# Reading an antibody interface with a DUF1236 protein

The starting design was an antibody Fv modelled against a DUF1236 domain-containing protein from Hyphomicrobiales. Its CDR-H2 rested on a hydrophobic patch, CDR-H3 lay along a neighbouring loop, and the light chain met the target's N-terminal stretch and some charged residues.

Target sequence: MKEVHVAPVKEVDFTVSVGMTIPKKVRLERLPPRVVKIVPQYKGYRFFILADGRIVIVDPDALTIVYIIEA

Starting Fv: VH: QVQLVQSGAEVKKPGSSVKVSCKASGYTFRTHYMSWVRQAPGQGLEWMGRILPILESTNYAQKFQGRVTITADKSTSTAYMELSSLRSEDTAVYYCAREYRTPYRPGGMDYWGQGTTVTVSS VL: QSVLTQPPSASGTPGQRVTISCSGSSSNIGDSSVNWYQQLPGTAPKLLIYDNNKRPRGVPDRFSGSKSGTSASLAISGLQSEDEADYYCAAFDDNDETSVFGGGIKLTVL

The predicted pose of the binder on its target:
């Protein structure tokens, strides 16, 4: 048997598409400065990443998805 | 199978730098966080920082801010940790560790490298 | 110097239940998940508990975790000699997006 590893779980329980509201429990991270430089309209927004590599940009005040960067 | 294979042991003089590599295989390297953790002899675990390779997004523990640089080479699936201005108290085993991911649950380190011993002595 | 506080040592006898504590703050344990690591002598740490109370595959169900407020506990029931190891709690700190460890606790099986 392999050593310990985290069991597979359903990644999220909400629809991941632009305009959808996300639960407060989703951990959001600050966009790196180099990403903000490329897309300055998202200054102050945050992100989370999905296992398939999609980067989901969120308005942290409204908790809504505003953009998805495809992998 | 997920594997993290680190570079070999190093002996360094005070004031120099060390760069430890961690080659990942068995998973999609660029979309998973990689952390670096060290452990001085007889001491506990100390988190140094992490990187998300696809964004090159880094976070460092305040203690190491300004001395540590964590980088990633997506083409070789290799993470690097460089620690500068070495002192004797930087003598430790340095580990890389992959963080499991869900948007709800940050930060469990589910696969670890074998560790790299760095000795700082004059 | 650890951000999370653990007692330095604990002991028990085979078959006993032992509980290992970990104290933090609102910005780390209070707001985020707690993970536990086991480190056997001479080896890399191993993830033992994640997301407060979940076990990775391969970890026996006699290991259990819990969280209340800014504190967390690891319980080991049916203590065995191979459980003699160092145990670390860890958490994410929401203020600065870093991870923090406890100082570790040496468990001795008598």

All structures were predicted, and effects on binding were inferred from computed assessments of their interfaces, not measured. Numbering runs sequentially along each chain. Antibody residues are labelled heavy or light, and unlabelled residues belong to the target. Each mutant was made from, and compared with, the incumbent, meaning the best design up to that point.

## The CDR-H3 tip

Heavy P103Y replaced a proline that sat against target E11, V12 and F48 and shared a backbone hydrogen bond with R27. Incorporating it was predicted to reduce affinity sharply. No reliable pose emerged, so crowding by the larger ring was only a possible explanation.

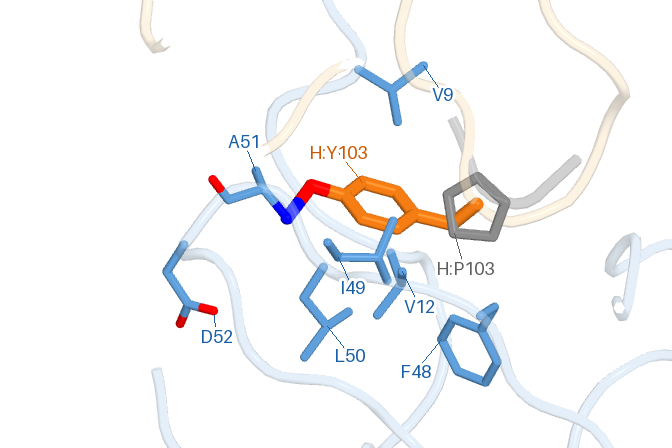
Heavy P103Y, with the old side chain in gray, the new one in orange, and target residues including V12 and F48 in blue. These views use one predicted model apiece and draw its polar contacts as dashes; some don't hold up in repeat predictions, and the text doesn't count them.

Heavy P103R put a long, charged side chain in the same place. Set against the incumbent, this mutant was a weaker predicted binder. Its placement was also uncertain, but arginine may have been awkward to fit beside V12 and F48.

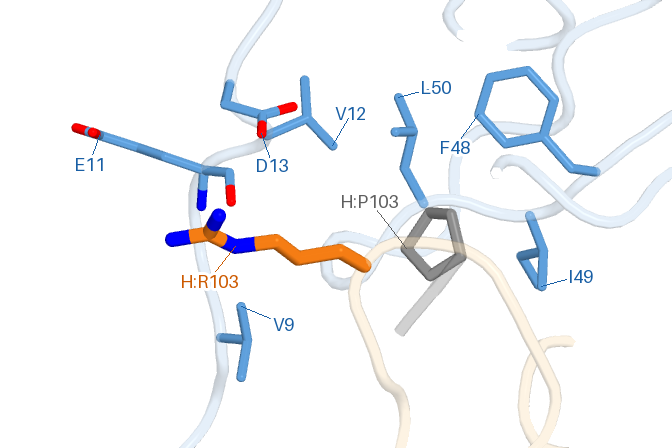
Heavy P103R with target E11, V12, D13 and F48.

## CDR-H2 and the hydrophobic patch

The Fv was next changed by heavy L55D, at a leucine that contacted target P32, V35, F47 and I55 and hydrogen-bonded through its backbone to R34. What followed for modelled binding was severe impairment. The complex could not be placed with confidence, plausibly because a carboxylate is costly to bury among nonpolar side chains.

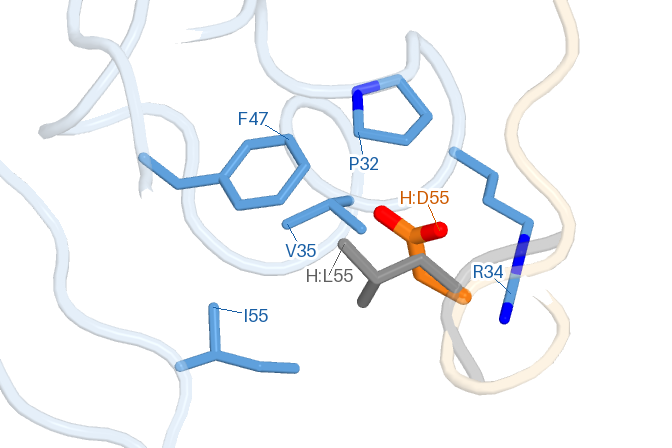
Heavy L55D laid onto the earlier design's pose, with target P32, R34, V35, F47 and I55.

Heavy L52V shortened a leucine lying against F47 and I49. Incorporating it left predicted affinity about the same. Valine only grazed I49, suggesting that the leucine's fuller contact was dispensable. The starting design remained the incumbent.

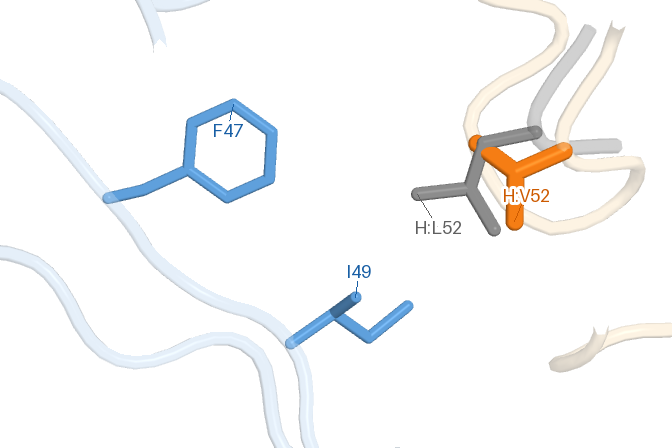
Heavy L52V with target F47 and I49.

## Around the target's charged residues

Light F92Y added a hydroxyl to a CDR-L3 ring with no consistent target contact. The mutant was computed to bind about as well as the incumbent and was not kept. Tyrosine made no lasting contact either, and some packing elsewhere on V4 and V6 disappeared without evident cost.

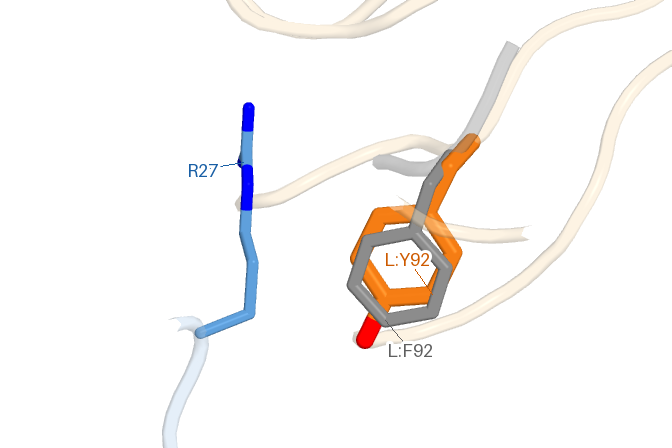
Light F92Y with target R27.

Heavy P106R changed a CDR-H3 proline that leaned on target R27. The predicted consequence was enhanced binding, and this mutant became the incumbent. The arginine formed a salt bridge with E29, while light E97 lost its close approach to that same acid. Better charge pairing around E29 probably outweighed having the new positive charge near R27.

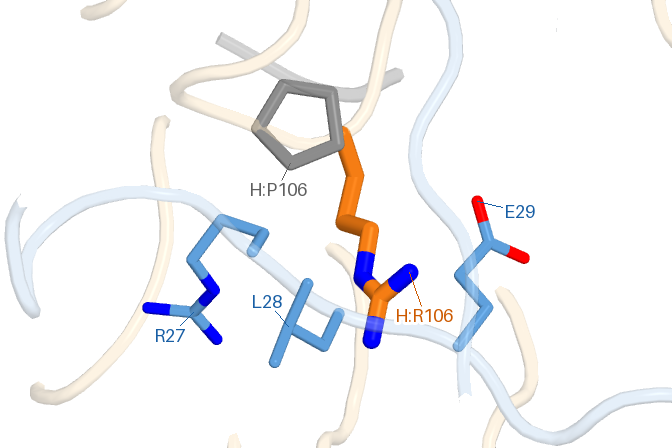
Heavy P106R with target R27, L28 and E29.

Light E97L removed a glutamate that lay against target R30 and formed a salt bridge with it. Incorporating leucine was predicted to reduce affinity greatly. There was no dependable pose to inspect, although loss of the acidic partner for R30 was a reasonable suspect.

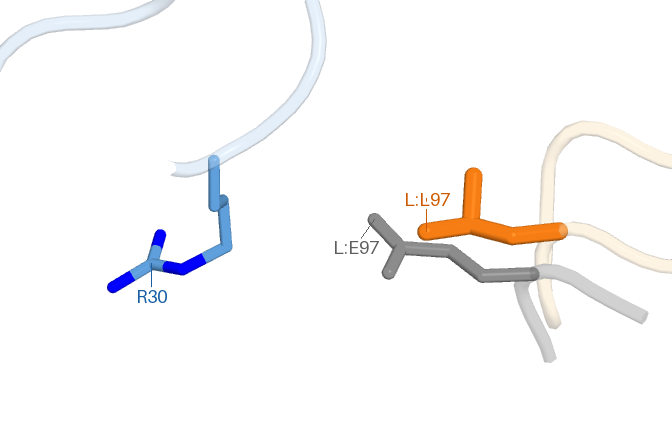
Light E97L with target R30.

Heavy E56K reversed the charge of a residue salt-bridged to R34. Against the incumbent, the mutant was a weaker binder in the model. Lysine put a positive charge beside R34, and heavy L52 lost contact with F47 and I49. Repulsion may therefore have disturbed the adjacent packing too.

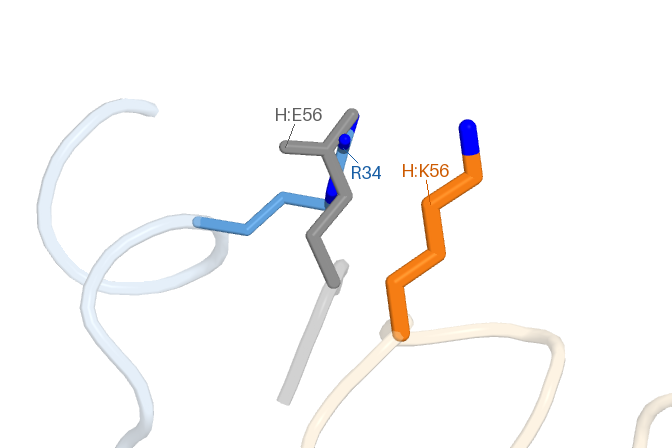
Heavy E56K with target R34.

Heavy R101E altered an arginine that touched I49, A51, D52 and G53 and hydrogen-bonded to the A51 backbone. No net effect on computed binding followed, and the incumbent stayed. Glutamate found a salt bridge with R27 but sat near the like-charged E29, so gains and losses may have cancelled.

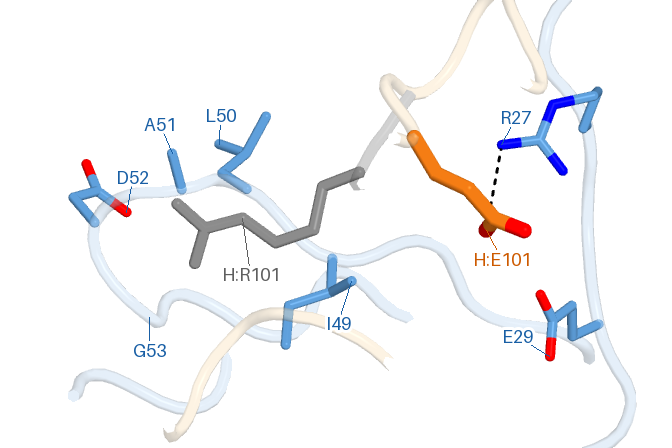
Heavy R101E with target R27, E29 and I49 through G53.

Heavy R50G removed a CDR-H2 side chain that formed a salt bridge with E29. Incorporating it reduced predicted affinity. Glycine offered no stable contact, and heavy Y33 also lost its hydrogen bond and packing with E29. The arginine seemed to support a small network around that acid.

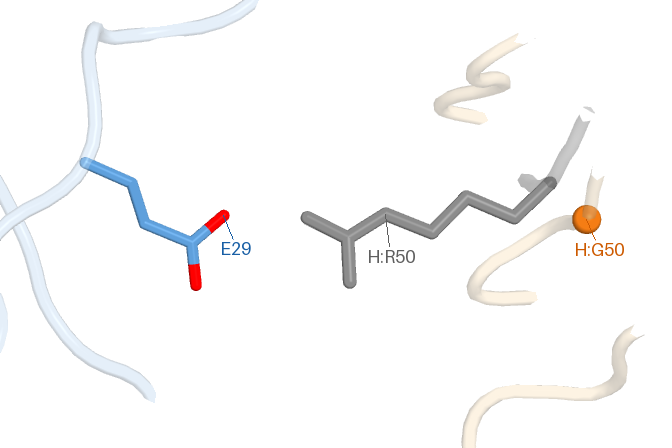
Heavy R50G with target E29.

## CDR-H2 beside P32 and F47

Heavy S57G removed a serine side chain resting on target P32. This mutant was a much stronger predicted binder than the incumbent and replaced it, carrying heavy P106R along. Glycine only brushed P32, while heavy R106 gained contact with R27. These contacts did not explain so large a gain, though glycine may have let the loop adopt a less strained shape.

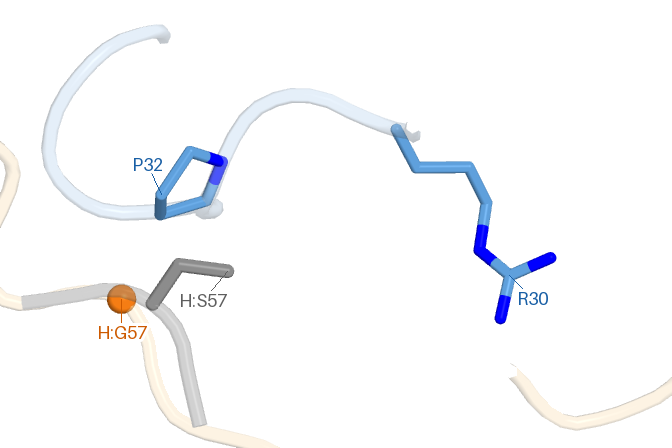
Heavy S57G with target R30 and P32.

Heavy L52F enlarged the leucine facing F47 and I49. What followed was a large impairment of modelled binding. Phenylalanine kept both partners and reached I55, but heavy R50 lost its salt bridge to E29 and heavy R101 lost contact with D52. Since valine had been tolerated, the likely problem was excess bulk displacing neighbours.

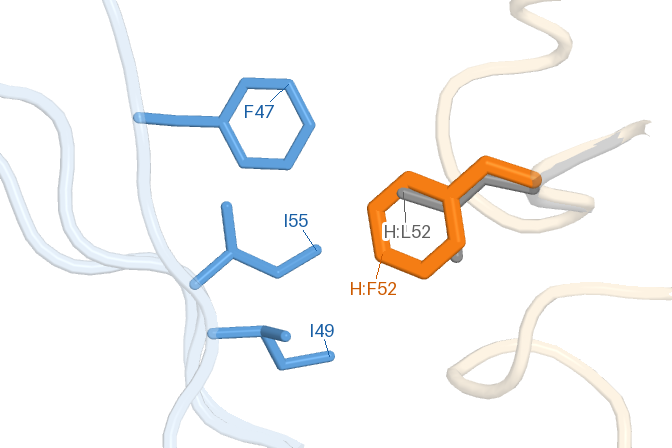
Heavy L52F with target F47, I49 and I55.

## The CDR-H3 base and the light framework

Heavy G108I added a branched side chain where glycine had no regular target contact. Incorporating it did not appreciably alter expected affinity, and it was not retained. Isoleucine stayed off the target. Heavy Y100 gained hydrogen bonds to the A7 and V9 backbone, perhaps offsetting the loss of the salt bridge between heavy R50 and E29.

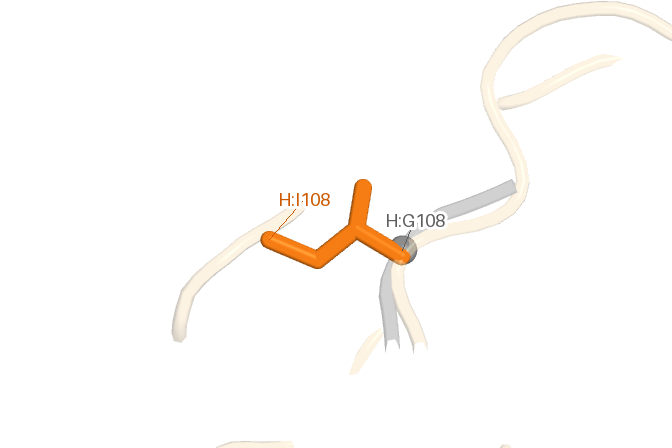
Heavy G108I, with no target residue close enough to be drawn.

Light Y50P replaced a framework tyrosine that touched V6. The mutant was an equivalent predicted binder, so the incumbent stood. Proline still met V6, now joined by light L47 and light P56, suggesting that this contact did not require an aromatic ring.

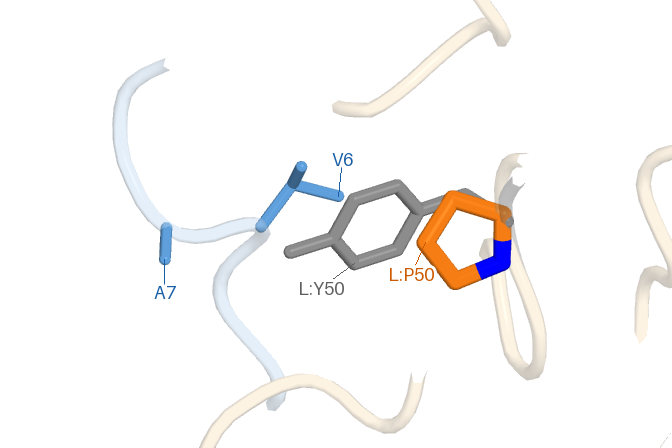
Light Y50P with target V6 and A7.

## Along the CDR-H3 tip

Heavy P103F changed the tip proline, which in this incumbent contacted F48 and L50 and kept its backbone bond to R27. Predicted binding was severely impaired. Phenylalanine preserved that bond and touched V9, E11, V12 and I49 through A51. However, heavy Y33, heavy R50 and heavy R101 lost contacts with I49, E29 and A51, respectively. The ring apparently fitted at the expense of the surrounding interface.

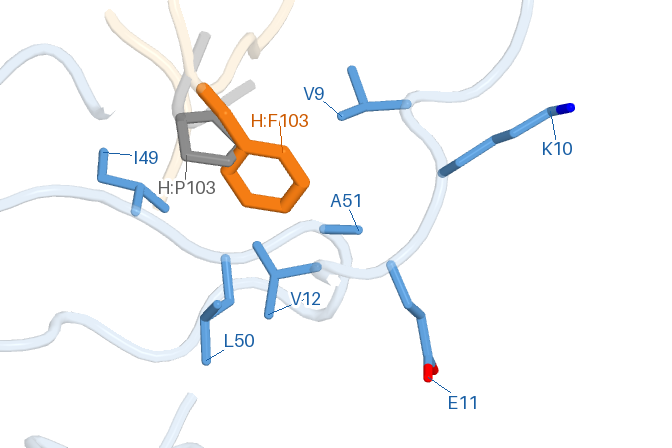
Heavy P103F with target V9, E11, V12 and I49 through A51.

Heavy P103A put a small side chain in place of that same proline. Incorporating it left computed affinity essentially unchanged, and proline was kept. Alanine retained the R27 backbone bond and the F48 contact, and added a hydrogen bond from its backbone to E11. Together with the tyrosine, arginine and phenylalanine mutants, this pointed to a size limit more than a need for proline.

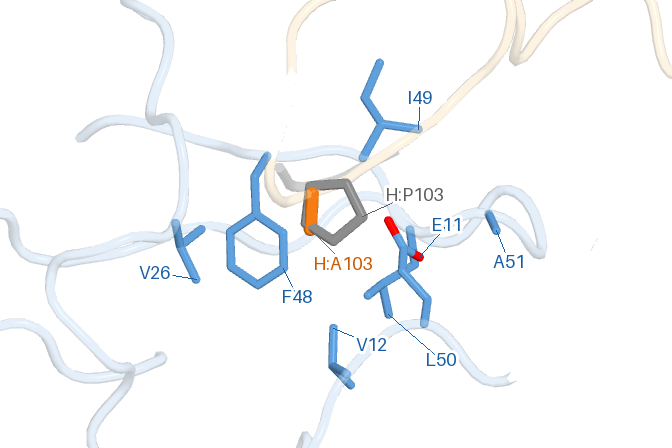
Heavy P103A with target E11, V12, F48 and L50.

Heavy Y104V trimmed a tyrosine lying across V12, K25 and V26. Set against the incumbent, it was a comparable binder in the prediction and was not carried forward. Valine touched E11 and K25, and heavy R105 gained a salt bridge with E11, possibly compensating for the missing ring.

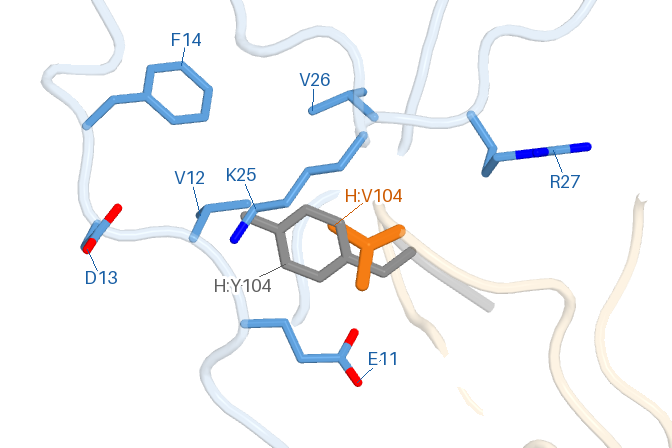
Heavy Y104V with target E11, V12, K25 and V26.

Heavy R105L replaced an arginine that had no persistent target contact in the incumbent. What followed was enhanced predicted binding, and the mutation was kept. Leucine made only glancing contact with R27, while the backbone of light N95 gained a hydrogen bond to target R30. The contacts gave no clear explanation, but shedding a positive charge near R27 and heavy R106 may have helped.

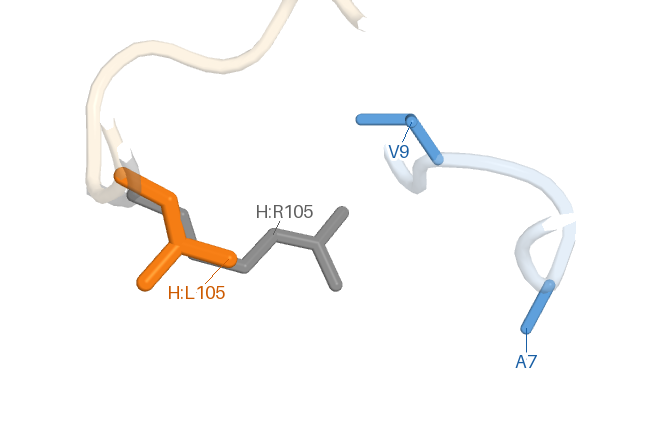
Heavy R105L with target A7 and V9.

## The whole interface

The best design combined heavy S57G, heavy R105L and heavy P106R. It was predicted to bind far better than the starting Fv, and its interface was modelled with confidence.

Final Fv: VH: QVQLVQSGAEVKKPGSSVKVSCKASGYTFRTHYMSWVRQAPGQGLEWMGRILPILEGTNYAQKFQGRVTITADKSTSTAYMELSSLRSEDTAVYYCAREYRTPYLRGGMDYWGQGTTVTVSS VL: QSVLTQPPSASGTPGQRVTISCSGSSSNIGDSSVNWYQQLPGTAPKLLIYDNNKRPRGVPDRFSGSKSGTSASLAISGLQSEDEADYYCAAFDDNDETSVFGGGIKLTVL

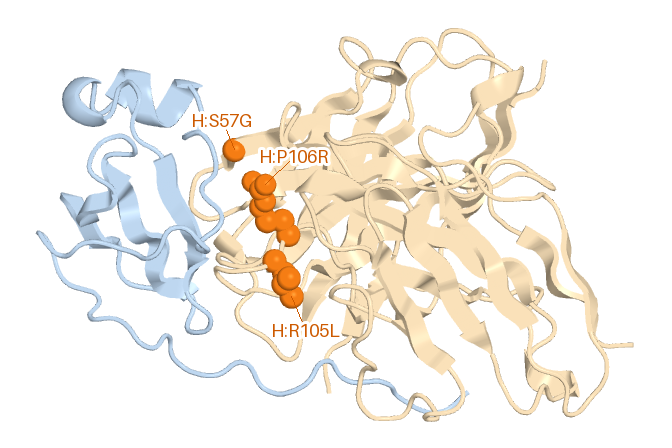
The final complex, with the target in pale blue, the Fv in pale orange, and side chains that differ from the start as orange spheres.

The predictions favored a hydrophobic side chain at heavy 55 against target P32, V35 and F47, with a modest aliphatic one at heavy 52. Around that patch they favored complementary charges: arginines at heavy 50 and heavy 106 for target E29, glutamate at heavy 56 for target R34, and glutamate at light 97 for target R30. Heavy 103 was best kept small, as proline or alanine, with its backbone paired to R27. Glycine was preferred over serine at heavy 57, and leucine over arginine at heavy 105.

Heavy 101, 104 and 108 and light 50 and 92 tolerated the substitutions tried. The changes to avoid, by these predictions, were bulk at heavy 52 or heavy 103, even when it added contacts, an acid at heavy 55, and removal or reversal of the charges at heavy 50, heavy 56 and light 97.